# Side-chain swaps in a nanobody directed at bacterial arsenate reductase

The target is a bacterial arsenate reductase, or possibly one domain of it: MSVTLYHNPACGTSRNVLAMIRAAGIEPVVVEYLKTPPTRAELDGLAARLVVPVRDLLRVRGTPYAELGLDDPALTDGQILDAIAAHPVLLNRPVVMTDQAARPCRPKEILFEILPQARPATP

The starting binder is a nanobody (VHH) of 125 residues: EVQLVESGGGVVQPGGSLRLSCAASGFRLRFYTSYWYRQAAGIERELIASIFVFGRTKYVDSVKGRFTISRDNSENTMYLQMNSLRAEDTGLYYCAKLEIEFNPFDELYEKPKYWGQGTLVTVSS

The two are predicted to dock like this:
């Protein structure tokens, strides 16, 4: 089983999700996307696994989202992915991708929807 | 080296037309929002038109319906078509692009827009 985490170590939610994946006994492929930006081809692979709309990959707060005009509802998935490739700060972190599924995991508990083995044992 | 070079300014009668060009080098226009500003004597630069990264446009009310911003990504050039010119359109016209710096801690801080040198438009009365 392969797990990839699009990670920002400065983000508390991103650090928590990494810890939750590791606590499940999984060592993910960690992509620090601000240092090693995903290519458009890598984003296509991510989009193919998304269980949510591609637009959910866009981070609004603290990014150039508005200044780039990304609030336009007519934008295609391809345009959204092009924008993220050009401006990696737009990626809504953390993003977790398995072989079958991907999504942003904000809040951190959303991880359990695509990686149920990360769920802590019920008392 | 990032450069923006405006051209196409000149003297025109009221009601006339001009087309300004902005040639970009050192970056790709397709990845950034681009702008036209103008500056009349004694006034701060005024944003008049924007073209967002995927081509949606915005105008201030004073030029809406008369001016058209456009972009040719293959030529890396932006344009301003100015029709129905008025004396109050006289000024120095600048193209600009959005400047963005990454902070690795997800903190975005914006620099001022990058500017060209300007091209003079005179609408003689």
């Amino acid at each position: 089983m392969s797990v990839t985490l699009y990670h920002n170590p400065a983000c508390g939610t991103s650090r928590n999700v990494l810890a939750m994946i590791r606590a499940a006994g999984i060592e993910p492929v960690v992509v620090e996307y601000l240092k090693t930006p995903p290519t458009r081809a890598e984003l296509d692979g991510l989009a193919a696994r998304l269980v949510v709309p591609v637009r959910d990959l866009l981070r609004v707060r603290g990014t150039p989202y508005a200044e780039l005009g990304l609030d336009d509802p007519a934008l295609t998935d391809g345009q959204i992915l092009d924008a993220i490739a050009a401006h990696p700060v737009l990626l809504n972190r953390p993003v977790v991708m398995t072989d079958q599924a991907a999504r942003p995991c904000r809040p951190k508990e959303i991880l359990f929807e695509i990686l149920p083995q990360a769920r802590p044992a019920t008392p | 080296e990032v450069q923006l070079v405006e051209s196409g300014g000149g003297v025109v009668q009221p009601g006339g037309s001009l087309r300004l060009s902005c040639a970009a080098s050192g970056f790709r226009l397709r990845f950034y929002t681009s702008y036209w500003y103008r500056q009349a004597a004694g006034i701060e630069r005024e944003l008049i038109a924007s073209i967002f990264v995927f081509g949606r446009t915005k105008y201030v009310d004073s030029v809406k319906g008369r001016f058209t911003i456009s972009r040719d990504n293959s030529e890396n050039t932006m344009y301003l078509q100015m029709n129905s010119l008025r004396a109050e359109d006289t000024g120095l016209y600048y193209c600009a692009k959005l400047e963005i710096e990454f902070n690795p801690f997800d903190e975005l801080y914006e620099k001022p827009k990058y500017w060209g040198q300007g091209t003079l438009v005179t609408v003689s009365s």

Residues are numbered sequentially along each chain, not by an antibody scheme. Nothing here has been assayed; all structures and effects on binding are model predictions.

The site comprises helical target residues, including P64, E67, L68, A83, A86 and V89, and loop residues such as R59, G62, D71 and H87. From the binder's CDR1, F31 and Y32 lie against target A86 and H87, while T33 reaches E67. From CDR2, F52, V53 and F54 cover a largely nonpolar surface around target L68 and L70, and R56 pairs with D71. CDR3 extends across target P64 towards R59 and V89.

## 1. T33N

On this prediction, T33N would make binding much weaker than in the starting design. Binder T33 hydrogen-bonds to the backbone of target E67, whereas the mutant cannot be placed reliably on the target. Asparagine also forms hydrogen bonds, but its longer reach may not suit this one.

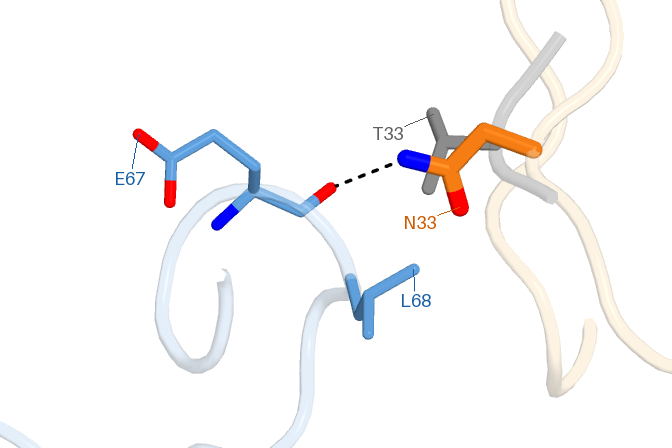
T33N beside target E67 and L68, with the old side chain gray, the new one orange and target residues blue. These views use one predicted model apiece and draw its polar contacts as dashes; the description keeps to bonds found in a majority of the models.

## 2. T33I

When introduced into the starting binder, T33I is predicted to impair binding severely. Isoleucine keeps threonine's branched shape but lacks a hydroxyl to offer target E67, and no dependable complex emerges. Together with T33N, this suggests that both small size and hydrogen bonding matter here.

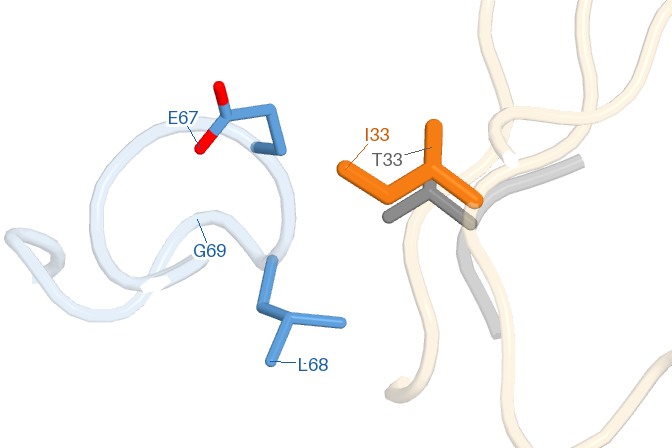
T33I beside target E67, L68 and G69.

## 3. F31S

Under F31S, modelled binding is worse. Binder F31 rests on target A86 and makes a backbone hydrogen bond to H87. Serine might cover A86 less well, but the mutant's placement is too uncertain to establish a cause.

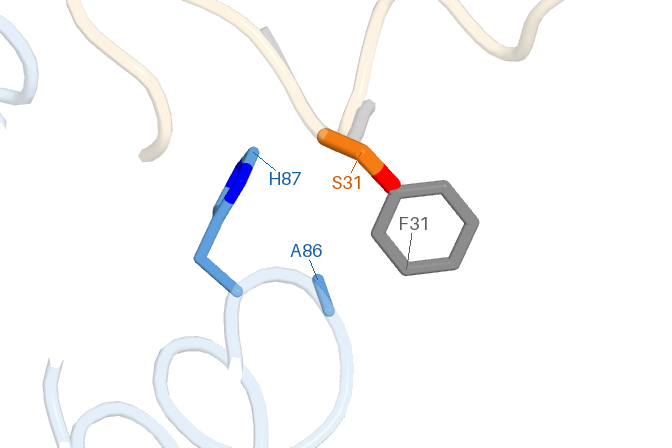
F31S with target A86 and H87.

## 4. F52L

The swap is F52L, and the predicted hold on the target is much looser. The ring of binder F52 lies across target E67, L68 and G69, and without it the model settles on no clear binding mode. In this design, the smaller leucine may supply too little surface.

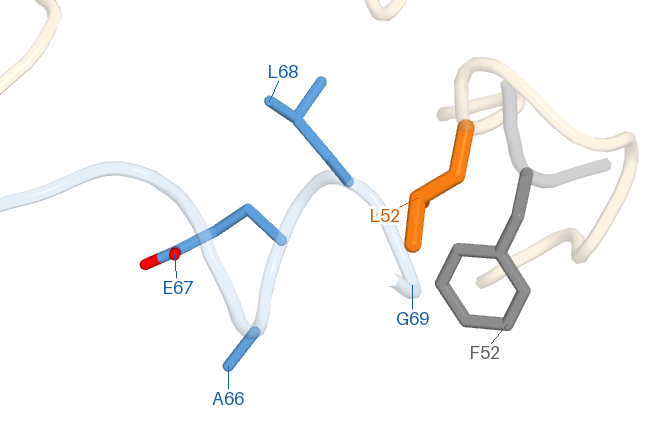
F52L alongside target A66 to G69.

## 5. F31R, Y32S and R56I

With F31R, Y32S and R56I installed, the nanobody is expected to prove a far inferior binder. The original residues touch target A86 and H87 and form a salt bridge with D71. The mutant has no trustworthy bound structure, and the loss cannot be divided among its swaps.

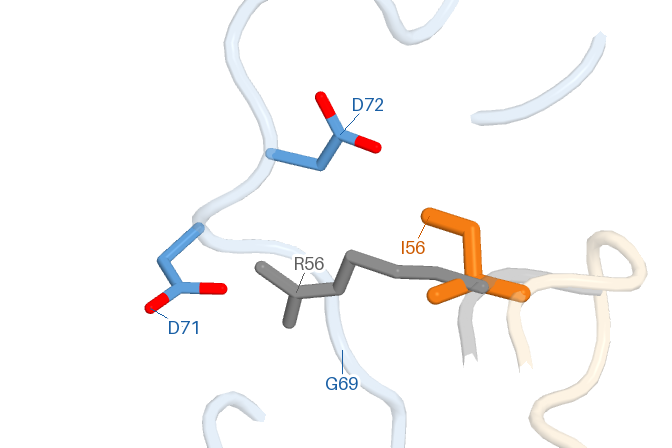
R56I near target G69, D71 and D72.

## 6. R56V

By the model's estimate, R56V alone would make binding much weaker. Short, neutral valine cannot reproduce the salt bridge from binder R56 to target D71. That is the likely cause, although the mutant's position on the target is unresolved. The starting sequence remains the best design so far.

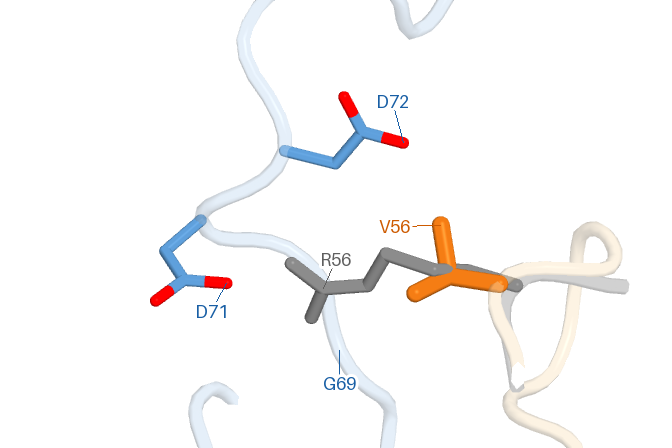
R56V near target G69, D71 and D72.

## 7. F31D, F102Y and Y109F

Introduced together, F31D, F102Y and Y109F improve predicted binding, and this mutant becomes the best design so far. Binder D31 keeps the contacts with target A86 and H87, so they need no aromatic ring. Y102 still touches target V89 and now also reaches L34, while binder position 109 makes no lasting contact before or after. The added packing may help, but no swap is tested separately.

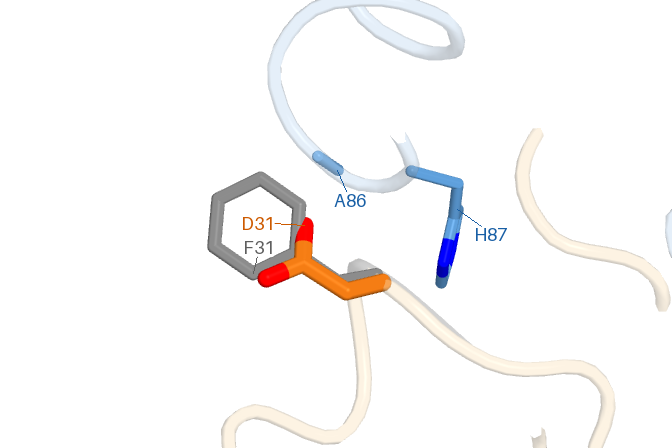
F31D with target A86 and H87.

## 8. T33W and Y102F

Under T33W and Y102F, computed binding is far worse than for mutant 7, and no reliable complex is found. Y102F restores the starting residue beside target V89, whereas T33W puts a bulky ring where threonine bonds to target E67. The earlier results at position 33 make tryptophan the likelier cause.

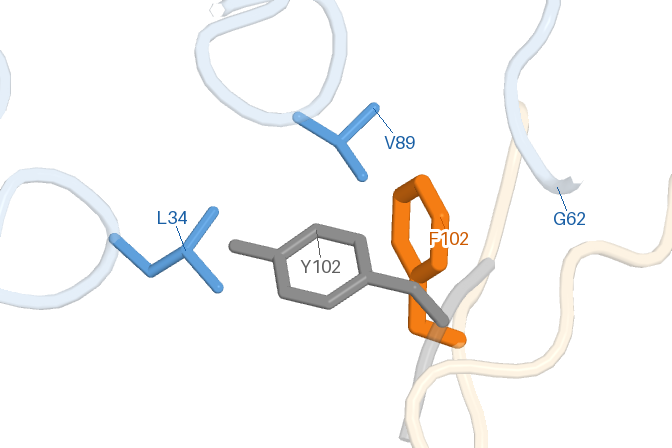
Y102F among target L34, G62 and V89.

## 9. I100F and K111S

The swaps are I100F and K111S, and the predicted hold is much tighter; both are carried forward. Binder I100 touches target P64, L68 and H87, and F100 keeps these while adding E67. S111 only grazes E67, where K111 had no stable contact.

Neighbouring binder residues also adjust: Y102 moves from target L34 to P64, D106 picks up L34, and L98 leaves L68. Better filling of the site by the larger ring is a plausible explanation, although a contribution from K111S cannot be excluded.

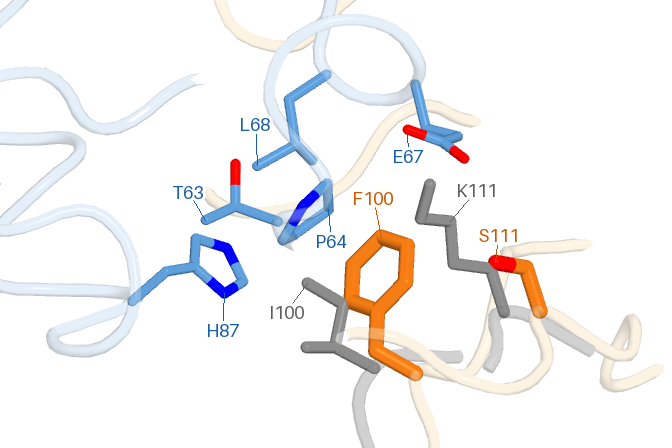
I100F and K111S with target T63, P64, E67, L68 and H87.

## 10. V53M

With V53M installed, the nanobody is expected to be a superior binder, and it becomes the best design so far. Like valine, binder M53 packs against target L68 and shares a main-chain hydrogen bond with it. Its longer, flexible side chain also reaches target A83 and H87, which probably accounts for the gain.

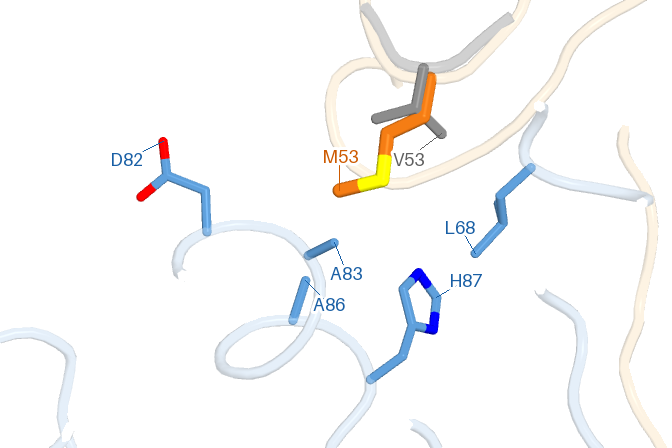
V53M among target L68, D82, A83, A86 and H87.

## 11. R56N and L108E

On this prediction, R56N with L108E would make binding much weaker than in mutant 10. Binder position 56 trades its salt bridge with target D71 for a hydrogen bond to D72. L108 packs against target T63 and P64 and bonds to the G62 backbone, whereas E108 merely brushes G62. Among other shifts, binder F100 loses target E67 and L68. Both swaps make the binder more negative opposite an acidic stretch, and either could be responsible.

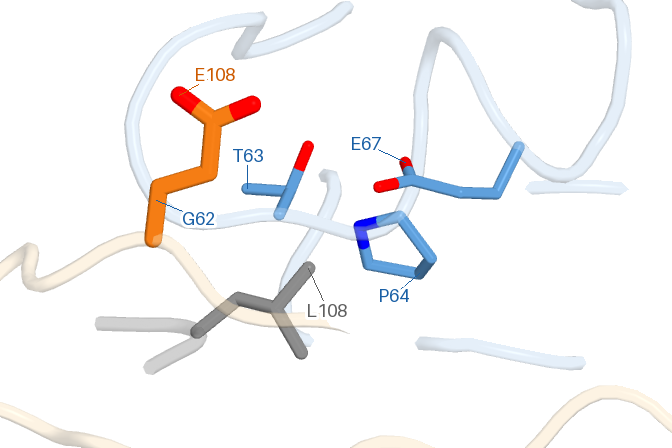
L108E beside target G62, T63, P64 and E67.

## 12. F52L, L98N and Y102R

When introduced into mutant 10, F52L, L98N and Y102R impair modelled binding. Binder L52 only skims target E67 to G69, N98 has little of leucine's contact with E67, and R102 leaves P64 and V89 for L34. Binder M53 and F54 also lose target H87 and D82, respectively, and D106 loses its backbone hydrogen bond to R59. The cost seems to be spread across the interface.

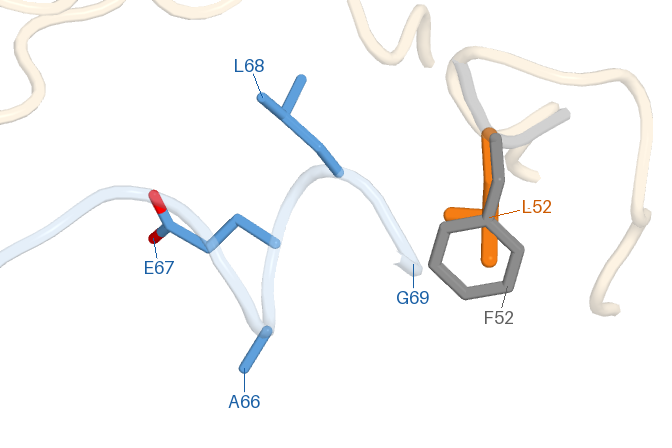
F52L with target A66, E67, L68 and G69.

## 13. D31K, F52L and E110R

Under D31K, F52L and E110R, predicted binding is essentially unaffected, and mutant 10 is retained. Binder K31 keeps the contacts with target A86 and H87 despite the reversed charge, and position 110 has no persistent partner in either form. L52 again makes only glancing contact, yet the large loss of mutant 4 does not recur. The improved interface or the accompanying swaps may compensate; the contacts do not say which.

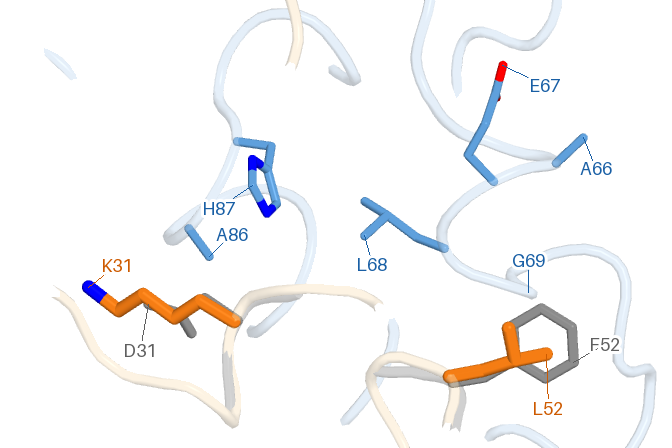
D31K and F52L with target A66 to G69, A86 and H87.

## 14. E107D

The swap is E107D, and the computed hold is neither appreciably tighter nor looser, so it is not kept. Binder E107 lightly touches target R59 and G62, while D107 forms a salt bridge with R59 and packs against G62. These closer contacts bring no evident benefit, perhaps because the charges must shed water to pair.

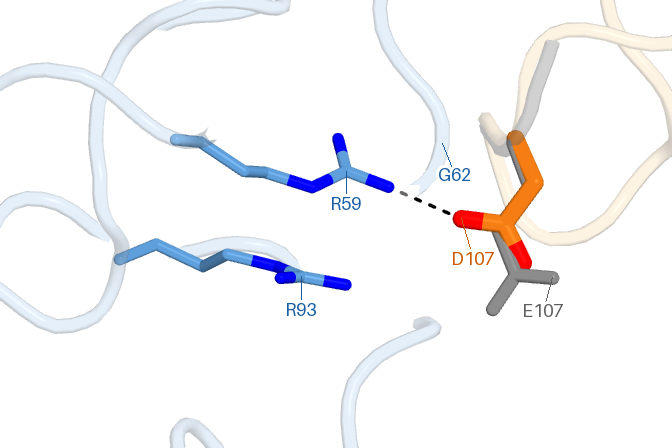
E107D near target R59, G62 and R93.

## 15. R56H and L108F

With R56H and L108F installed, the nanobody is predicted to be far inferior to mutant 10. Binder F108 preserves leucine's contacts with target G62, T63 and P64 and adds E67. H56, shorter than arginine and mostly uncharged, loses target D71 and finds no steady replacement. The missing salt bridge is the likelier cause, in line with R56V.

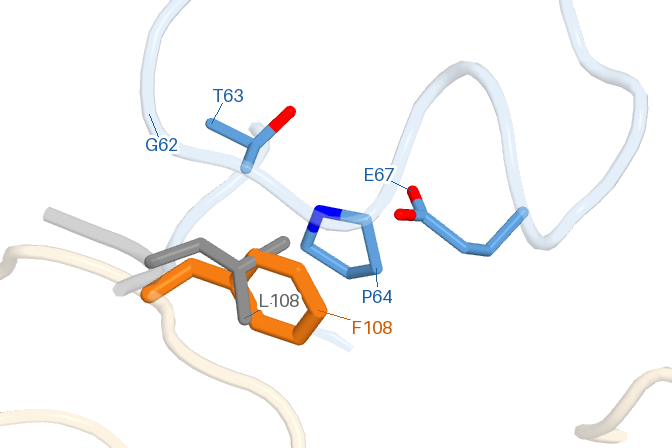
L108F beside target G62, T63, P64 and E67.

## 16. D31Y

According to the model, D31Y would leave binding about the same, and it is not carried forward. Binder Y31, like D31, rests on target A86 and bonds to H87. Because that hydrogen bond involves the backbone, it can presumably survive quite different side chains.

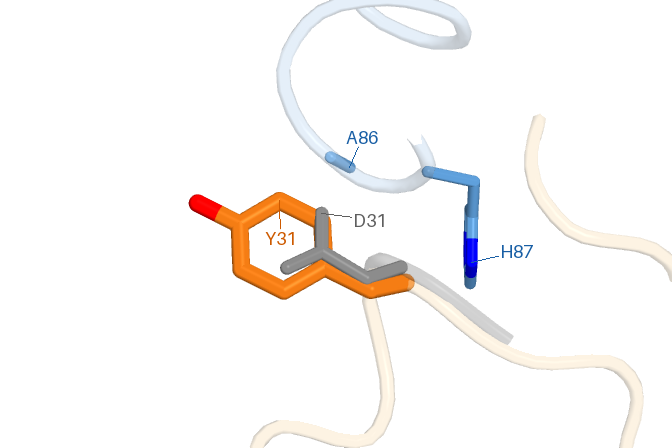
D31Y with target A86 and H87.

## The resulting design and what the target asks of a binder

The best design overall is mutant 10, which carries F31D, V53M, I100F, F102Y, Y109F and K111S. It is predicted to bind far better than the starting nanobody, and its interface is modelled with confidence.

Its sequence is: EVQLVESGGGVVQPGGSLRLSCAASGFRLRDYTSYWYRQAAGIERELIASIFMFGRTKYVDSVKGRFTISRDNSENTMYLQMNSLRAEDTGLYYCAKLEFEYNPFDELFESPKYWGQGTLVTVSS

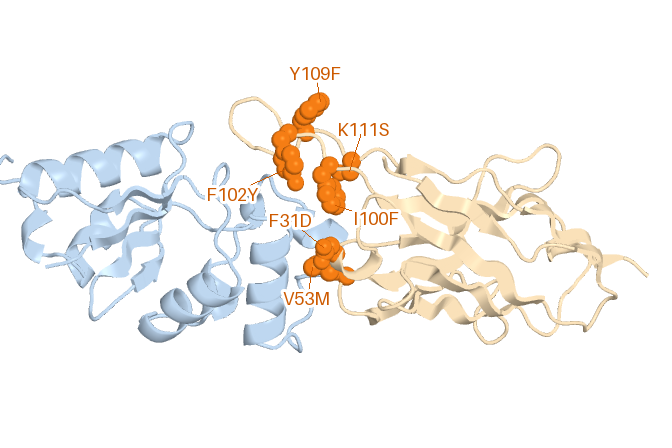
The whole final complex, with the target pale blue, the binder pale orange and side chains that differ from the start as orange spheres.

The predictions favor keeping two polar anchors on the binder: a small hydroxyl-bearing threonine at 33 for the backbone of target E67, and arginine at 56 for target D71. Every mutant that replaces either fares far worse.

They also favor broad nonpolar packing over target P64, L68, A83 and H87. Methionine at binder position 53 helps on its own, while phenylalanine at 100 and tyrosine at 102 are supported only in combination with other swaps. Binder F52, L98 and L108 extend this packing, though the need for the F52 ring depends on context. Y32, F54 and D106 also contact the target but are never varied.

Binder position 31 accepts acidic, basic and aromatic residues in the designs tested, and an extra salt bridge from 107 brings no predicted gain. The predictions argue against serine at 31, against disturbing either anchor, and against combinations that put charged or small polar side chains at packing positions 98, 102 and 108.